A tryptophan in a loop near the end of the chain marks the binding site on our target, a cupin from Chloropicon. The site also offers a hydrophobic helical patch, a stretch of β-sheet and a pair of arginines.

Target sequence: MPPLEKQTFGQGDVKDFPKAQVVTNIHSNFRISKLTVQPGWKWSECIKPLAGTDSCQVAHCGVVTEGSMCVKMEDGTEQTFNAGDSFYIPPGHDGWVVGDTPMVGYEFATRSENVWNTDKKE

Starting nanobody (VHH): EVQLVESGGGLVQAGESLRLSCAASGSTDLIYEIGWYRQPPGKQREGVAAIFLGYLEKYAESVKGRFAISKANAKNTVYLQMNSLRPEDTAVYYCKVIQKGKNYWGQGTQVTVSS

Predicted complex (target, then binder):
Amino acid sequence: MPPLEKQTFGQGDVKDFPKAQVVTNIHSNFRISKLTVQPGWKWSECIKPLAGTDSCQVAHCGVVTEGSMCVKMEDGTEQTFNAGDSFYIPPGHDGWVVGDTPMVGYEFATRSENVWNTDKKE
Amino acid sequence: EVQLVESGGGLVQAGESLRLSCAASGSTDLIYEIGWYRQPPGKQREGVAAIFLGYLEKYAESVKGRFAISKANAKNTVYLQMNSLRPEDTAVYYCKVIQKGKNYWGQGTQVTVSS
């Protein structure tokens, strides 16, 4: 049985990207990450040059606590997530901060949730 | 610019465990992906486990629940813990990094699992 744990989000495991910061805490089998994403951020502009893929190929599950994020899937499906919304975003998407307020969100995963499909491009 | 050195491969019996290490040196900022791929004998190289954007993990279906990827932030070292090894896990295991849109590969380490 995992012990009772607490970890305040801080600067220990911080990753900086263009117009975005990710801070990650690990509890037993779970990963919880705080994302702070600035106005003007768009995956296809800020992360795509780093990734080398046409769209984000990783799934996301979480909540938005401040600001808004719009997500567009490769099939044209589009959804805007606002503070108070939870989300699941499958692979194959672009996304961008809506308006001039930073988006703050938290993503949750078990450490083995995402699975490669070895027969498809990644 | 980033350089990758794998270690930890070897010959083990089915059901045993191994831990692979990948040390990344040089410039390590703006890493999109760091993880492990493998090439089984006579097959294409395939993804095994990786960390994306420093927080998102991905696993091959065949290793889910048996393998675990982890990262020691202070050392820029990524580990692959491989438990309950099977003969079909036999492969050359490669460390891979995508940094600033470029792919970097280690030279590979052989893992052989005998029945």

All structures and outcomes here are computed, and none is measured. Numbering runs sequentially along each chain, not by an antibody scheme, and residues belong to the nanobody unless marked as the target's.

At the start, Y37, A50, F52 and K58 gather around that tryptophan, target W116. CDR2 also reaches the sheet and the arginines, while CDR1 and CDR3 meet the helix. Each mutant is made from the current lead, initially the starting design, and its mutations carry forward only if it takes over.

## Y32G and Y55W

Y32 rests against target I47, L50 and A51. Y55 lies across target V22, S33, L35 and E107, hydrogen-bonding to E107 and, through its backbone, to target R31. What if one ring goes and the other grows?

The mutant scores far below the starting design, with no reliable binding position. Glycine may leave the helix uncovered, or tryptophan may crowd the sheet.

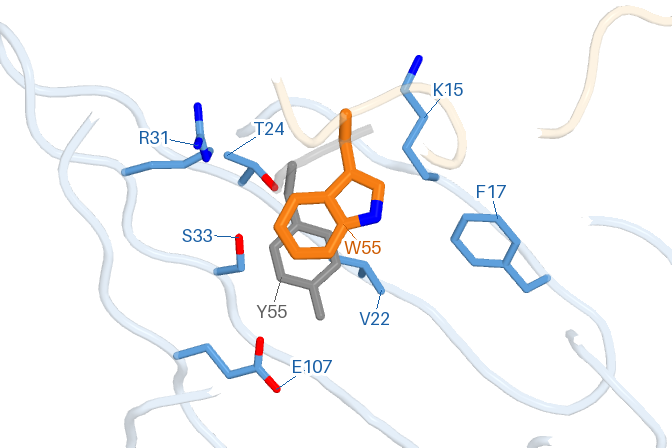
Y55W near target V22, R31 and E107, with the old side chain gray, the new one orange and target residues blue. Only one of the repeated predictions is pictured each time, with dashes for its possible hydrogen bonds; the description keeps to bonds found in a majority of the models.

## K58G and G101A

K58 contacts target N114, V115 and W116, hydrogen-bonds to the backbone of target Q57 and forms a salt bridge with target E122. G101 makes backbone hydrogen bonds with target P49 and L50. What follows from removing the lysine side chain and adding a methyl at 101?

The pair is expected to enhance affinity, and this becomes the current lead. G58 only grazes the target and A101 keeps the bond to target L50. Elsewhere, E33 reaches target W116, and the backbones of G65 and F67 bond to target S112, though L30 and Y55 lose some packing. Perhaps the lysine's absence lets the framework settle closer, or alanine steadies CDR3.

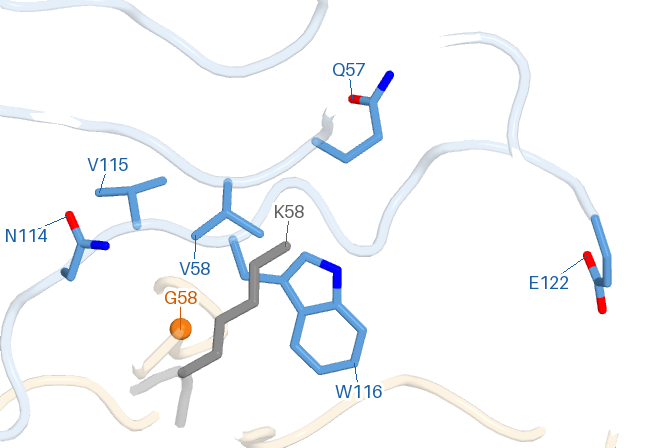
K58G beside target Q57, W116 and E122.

## Y55Q and A101L

Y55 still covers target V22 and S33 and keeps its hydrogen bonds, while A101 bonds to target L50. Can glutamine and leucine take over these jobs?

Predicted binding is far worse, and the complex is uncertain. Glutamine can hydrogen-bond but lacks the ring's broad face, and leucine may be too bulky beside the helix.

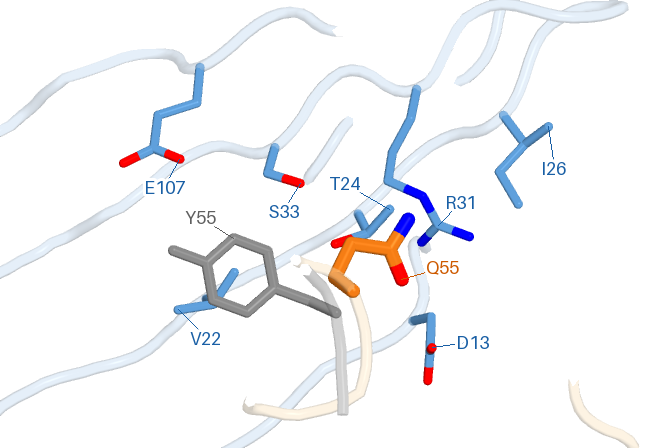
Y55Q overlaid on the earlier pose, near target V22, S33 and E107.

## A50T, L53K and Y55P

A50 touches target W116, L53 meets target F17 and I47, and Y55 sits on the sheet. How do threonine, lysine and proline fare there?

They score far below the current lead, and the model cannot place the nanobody with confidence. Lysine brings charge to a greasy patch, while proline removes the ring and constrains the backbone. Either could be costly.

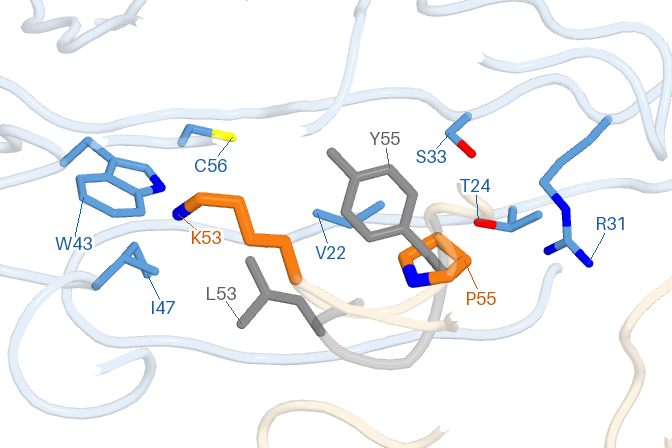
Y55P and L53K overlaid on the earlier pose, near target V22, R31 and I47.

## Y32R, Y55N and Y59E

Y32 covers the helix and Y55 the sheet. Y59 touches target S112 and pairs its backbone with target N114 and W116. What happens when all three become more polar?

The mutations are expected to reduce affinity greatly, and no dependable arrangement emerges. Losing so much aromatic surface is a plausible cause, though we cannot single out one ring.

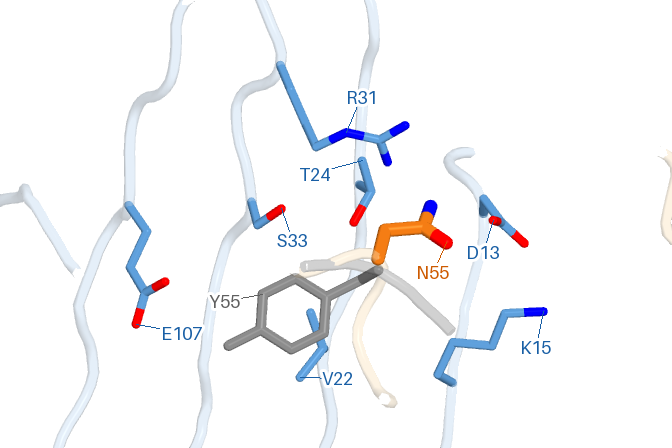
Y55N overlaid on the earlier pose, near target V22, R31 and S33.

## A50I and Y55M

Suppose the replacements are hydrophobic. Does isoleucine suit A50's place against target W116, and methionine Y55's place over target V22 and S33?

This mutant is predicted to bind far worse, with its position unresolved. Methionine lacks tyrosine's ring and hydroxyl, and branched isoleucine may not fit where alanine does.

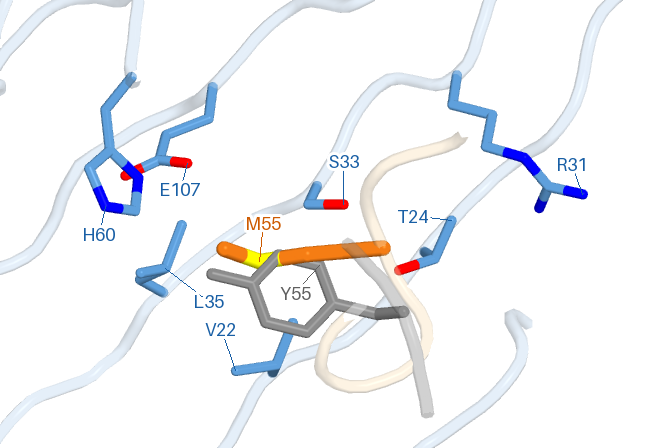
Y55M among target V22, S33, L35 and E107.

## E57H and A101W

E57 forms salt bridges with target R31 and R111, and A101 bonds to the backbone of target L50. What do rings at these positions bring?

The score falls far below the current lead's, without a trustworthy complex. Mostly neutral histidine probably cannot replace glutamate between arginines, and tryptophan may crowd the helix.

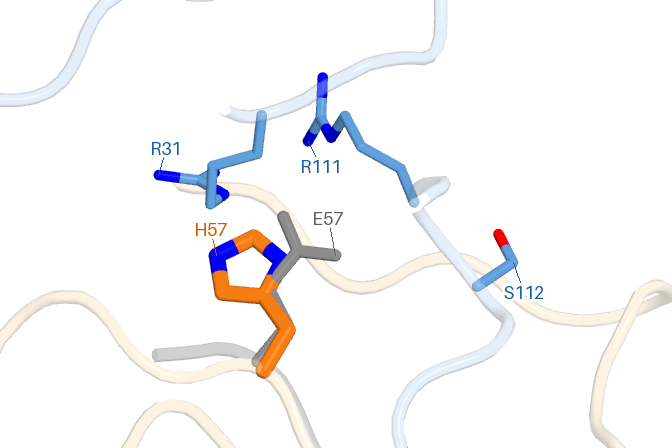
E57H overlaid on the earlier pose, near target R31, R111 and S112.

## G58E and A101G

G58 brushes target V58, N114 and W116, and A101 holds target L50 by its backbone. What if 58 gains an acid and 101 returns to glycine?

Binding is predicted to be far worse. Yet E58 lies against target W116, G101 bonds to target P49 and L50, and Y55 recovers packing. The loss of E33's contact with target W116 and F67's bond to target S112 may matter, but the contacts do not clearly explain so large a drop.

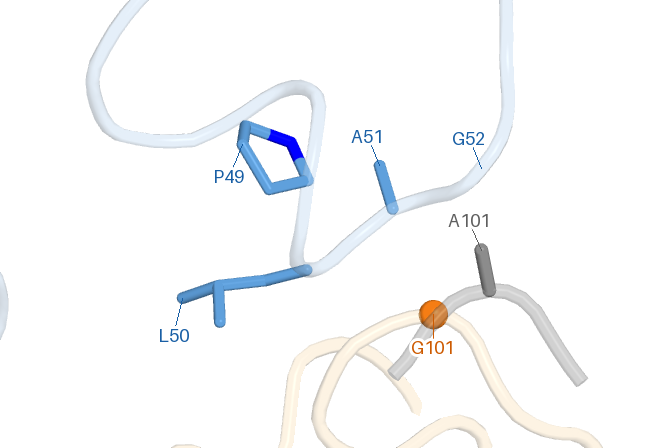
A101G beside target P49, L50 and A51.

## L30G and L56I

L30 leans on target L50, and L56 on target V58. What comes of removing one side chain and reshaping the other?

The mutant scores above the current lead and replaces it. G30 hardly reaches target L50, and I56 stays against target V58. E33's contact and Y59's backbone bond with target W116 disappear, as does Y55's bond to target E107. These losses do not explain a gain, which might instead reflect more comfortable loop shapes.

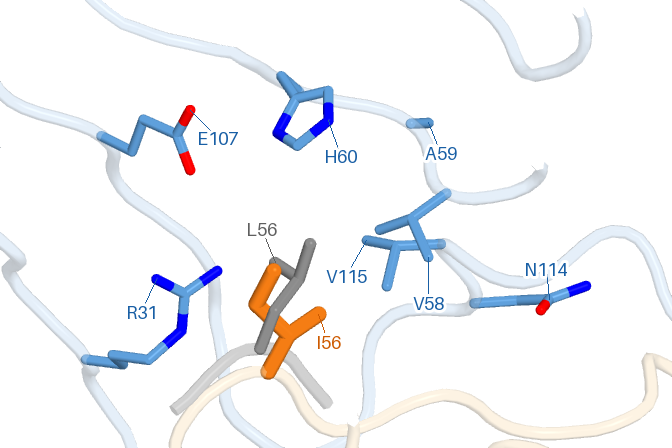
L56I near target V58, H60 and V115.

## A50Y and E57M

A50 still adjoins target W116, and E57 now pairs with target R111 alone. Is more hydrophobic surface worth a salt bridge?

The exchange is expected to reduce affinity sharply and leaves the docking uncertain. Methionine cannot offset the arginine's charge, and tyrosine may lack room at 50.

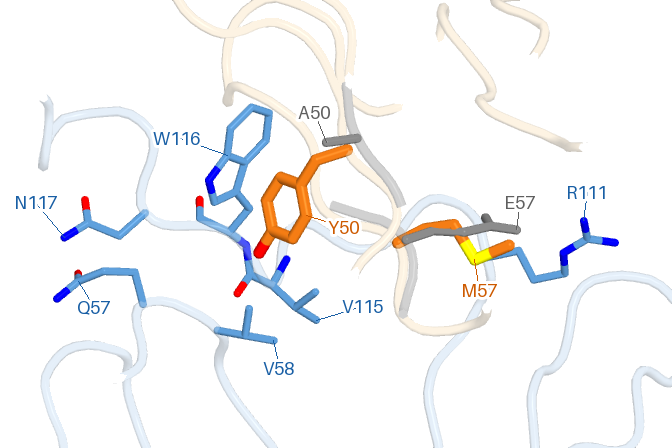
E57M and A50Y overlaid on the earlier pose, near target R111 and W116.

## Y32F and L53G

Y32 spans target I47, L50 and A51, and L53 bridges target F17 and I47. How much do a hydroxyl and a leucine side chain matter?

Without them, the design scores far below the current lead and finds no convincing position. Phenylalanine keeps the ring, so a gap at 53 is the likelier cause, although the hydroxyl may count too.

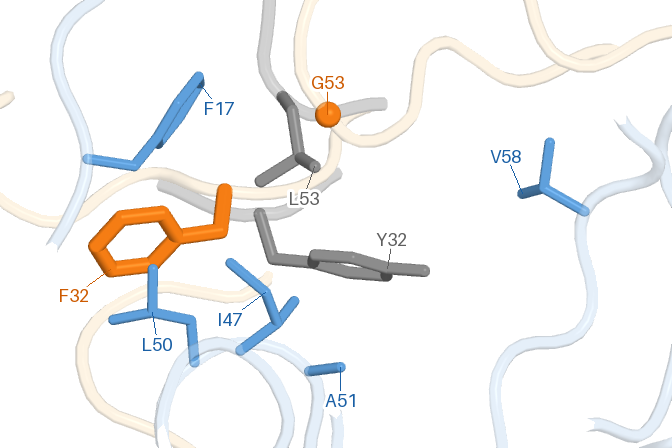
Y32F and L53G overlaid on the earlier pose, near target F17, I47 and L50.

## L53I and Y59H

L53 touches target F17 and I47. Y59 now lies along target R111 and S112, hydrogen-bonding to the arginine's backbone. What do an isomer and a smaller ring do?

They are predicted to make binding far worse, with no reliable interface to inspect. Leucine's exact shape may matter, or histidine may cover the target loop too poorly.

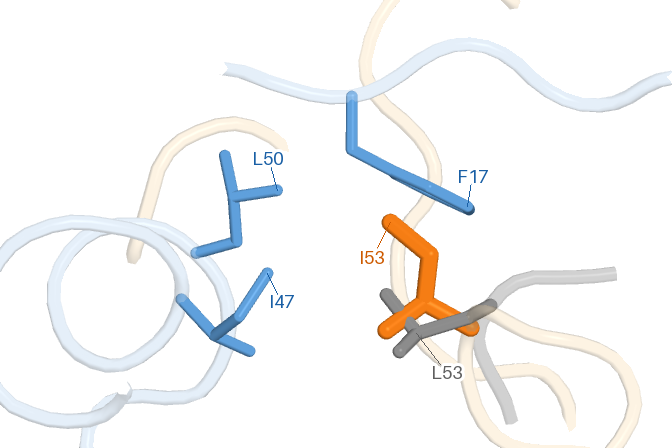
L53I overlaid on the earlier pose, near target F17, I47 and L50.

## Y32E and I56V

Y32 covers target I47, L50 and A51, and I56 meets target V58. How do glutamate and the shorter valine compare?

A large reduction in affinity is expected, and the binding geometry is undetermined. A carboxylate probably suits the nonpolar helix badly, while valine may loosen the other contact.

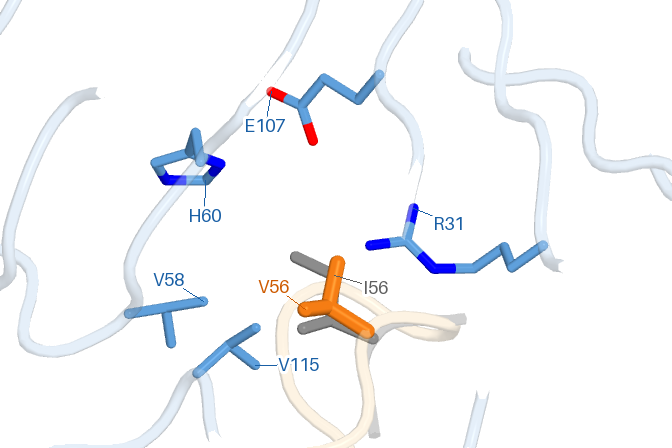
I56V overlaid on the earlier pose, near target V58 and H60.

## I34V, F52I and G58Q

I34 has no lasting target contact, F52 presses against target V58 and W116, and G58 skims target V115 and W116. What if the first two shrink and the third grows?

This mutant is predicted to bind better and becomes the current lead. The nanobody shifts: Y37 and A50 leave target W116, and A101 adds a backbone bond to target P49. V34 still makes no steady contact, I52 just reaches target V58, and Q58 lightly touches target Q57, V58, N114 and W116. The new seating may be the benefit, but no single mutation can take the credit.

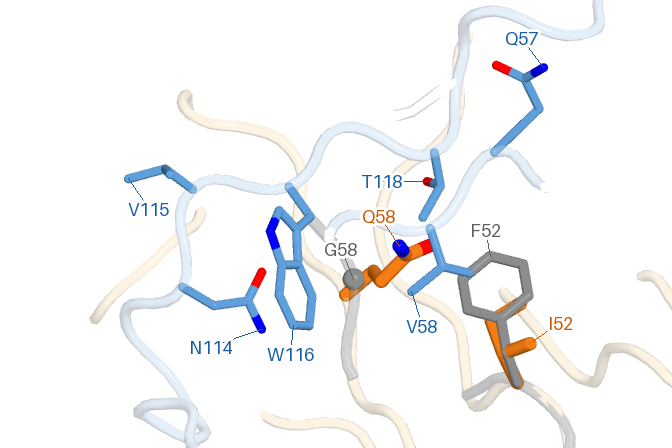
G58Q and F52I near target Q57, V58 and W116.

## Y32E and I98P

Y32 remains on the helical patch, where I98 also touches target A51. How does glutamate fare in the shifted pose, alongside a proline?

The mutant scores far below the current lead and cannot be placed reliably. Charge against the helix is again suspect, and proline may distort CDR3.

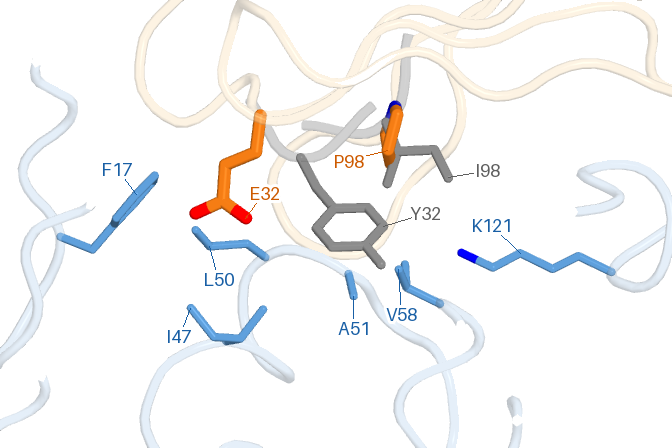
Y32E and I98P overlaid on the earlier pose, near target I47, L50 and A51.

## A101G and N103D

A101 bonds to target P49 and L50 through its backbone, and N103 makes no persistent contact. Do their side chains matter?

These mutations are expected to reduce affinity greatly. G101 nevertheless keeps the bonds, I52 settles against target V58, E57 regains target R31, and Y55 trades packing against that arginine for a backbone bond. The contacts leave the drop unexplained. Glycine may loosen CDR3, as it might in the G58E mutant, but the new charge could also contribute.

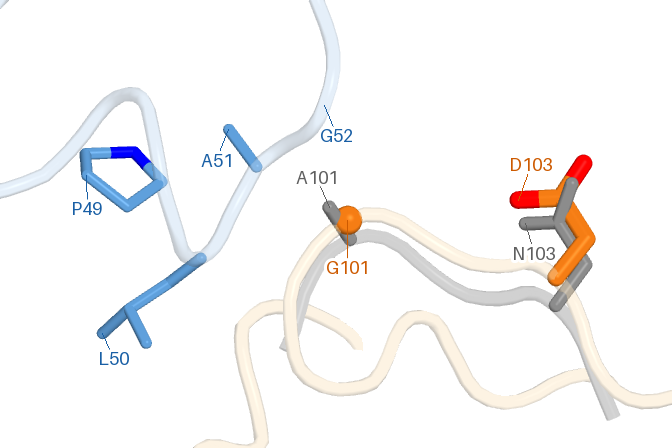
A101G and N103D with target P49, L50 and G52.

## Y55L and K100T

Y55 now nestles among target F17, V22, R31 and S33, while K100 only brushes target P49 and L50. Can leucine and threonine stand in?

Predicted binding is far worse, with no well-defined complex. Leucine probably cannot reproduce tyrosine's fit on the sheet, though K100T may share the blame.

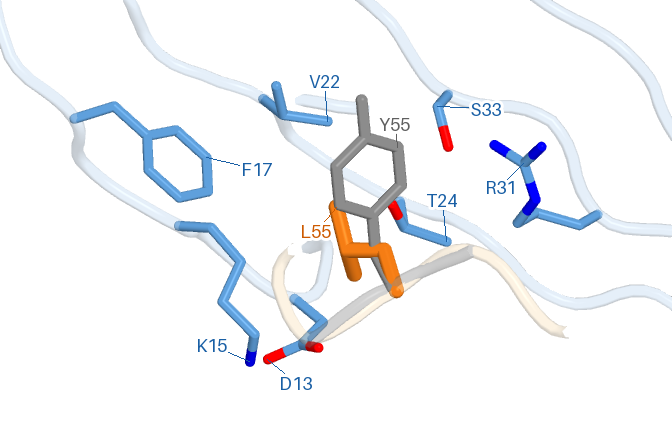
Y55L overlaid on the earlier pose, near target F17, V22, R31 and S33.

## What the target favors

The best design is the lead produced by I34V, F52I and G58Q. Relative to the start it carries L30G, I34V, F52I, L56I, K58Q and G101A, and it is predicted to bind far better, with a confidently modelled interface.

Final sequence: EVQLVESGGGLVQAGESLRLSCAASGSTDGIYEVGWYRQPPGKQREGVAAIILGYIEQYAESVKGRFAISKANAKNTVYLQMNSLRPEDTAVYYCKVIQKAKNYWGQGTQVTVSS

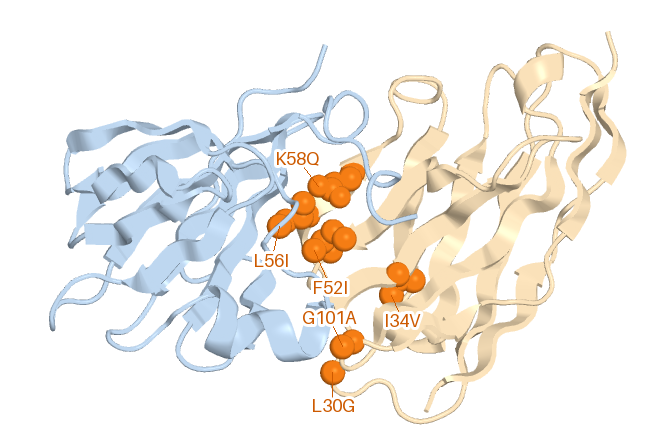
The final complex, with the target pale blue, the nanobody pale orange and side chains that differ from the start as orange spheres.

Because mutations always come in groups, each position's preference is an inference. The predictions favor tyrosine at 32 over target I47, L50 and A51, supported by I98, and leucine at 53 against target F17 and I47. They favor tyrosine at 55 on the sheet, where every replacement tried, even tryptophan, accompanies a large loss.

Nearby, they favor hydrophobic I56 against target V58, acidic E57 opposite target R111, and aromatic Y59 along target R111 and S112, with framework K64 touching target E113. At 101, alanine appears to suit the backbone bonds to target P49 and L50 better than glycine or bulky residues do.

Close packing around target W116 seems dispensable, and the better-scoring designs carry uncharged glycine or glutamine at 58. The predictions argue against enlarging A50, putting charge on the hydrophobic helix, removing the acid at 57, or giving up the tyrosines at 32, 55 and 59.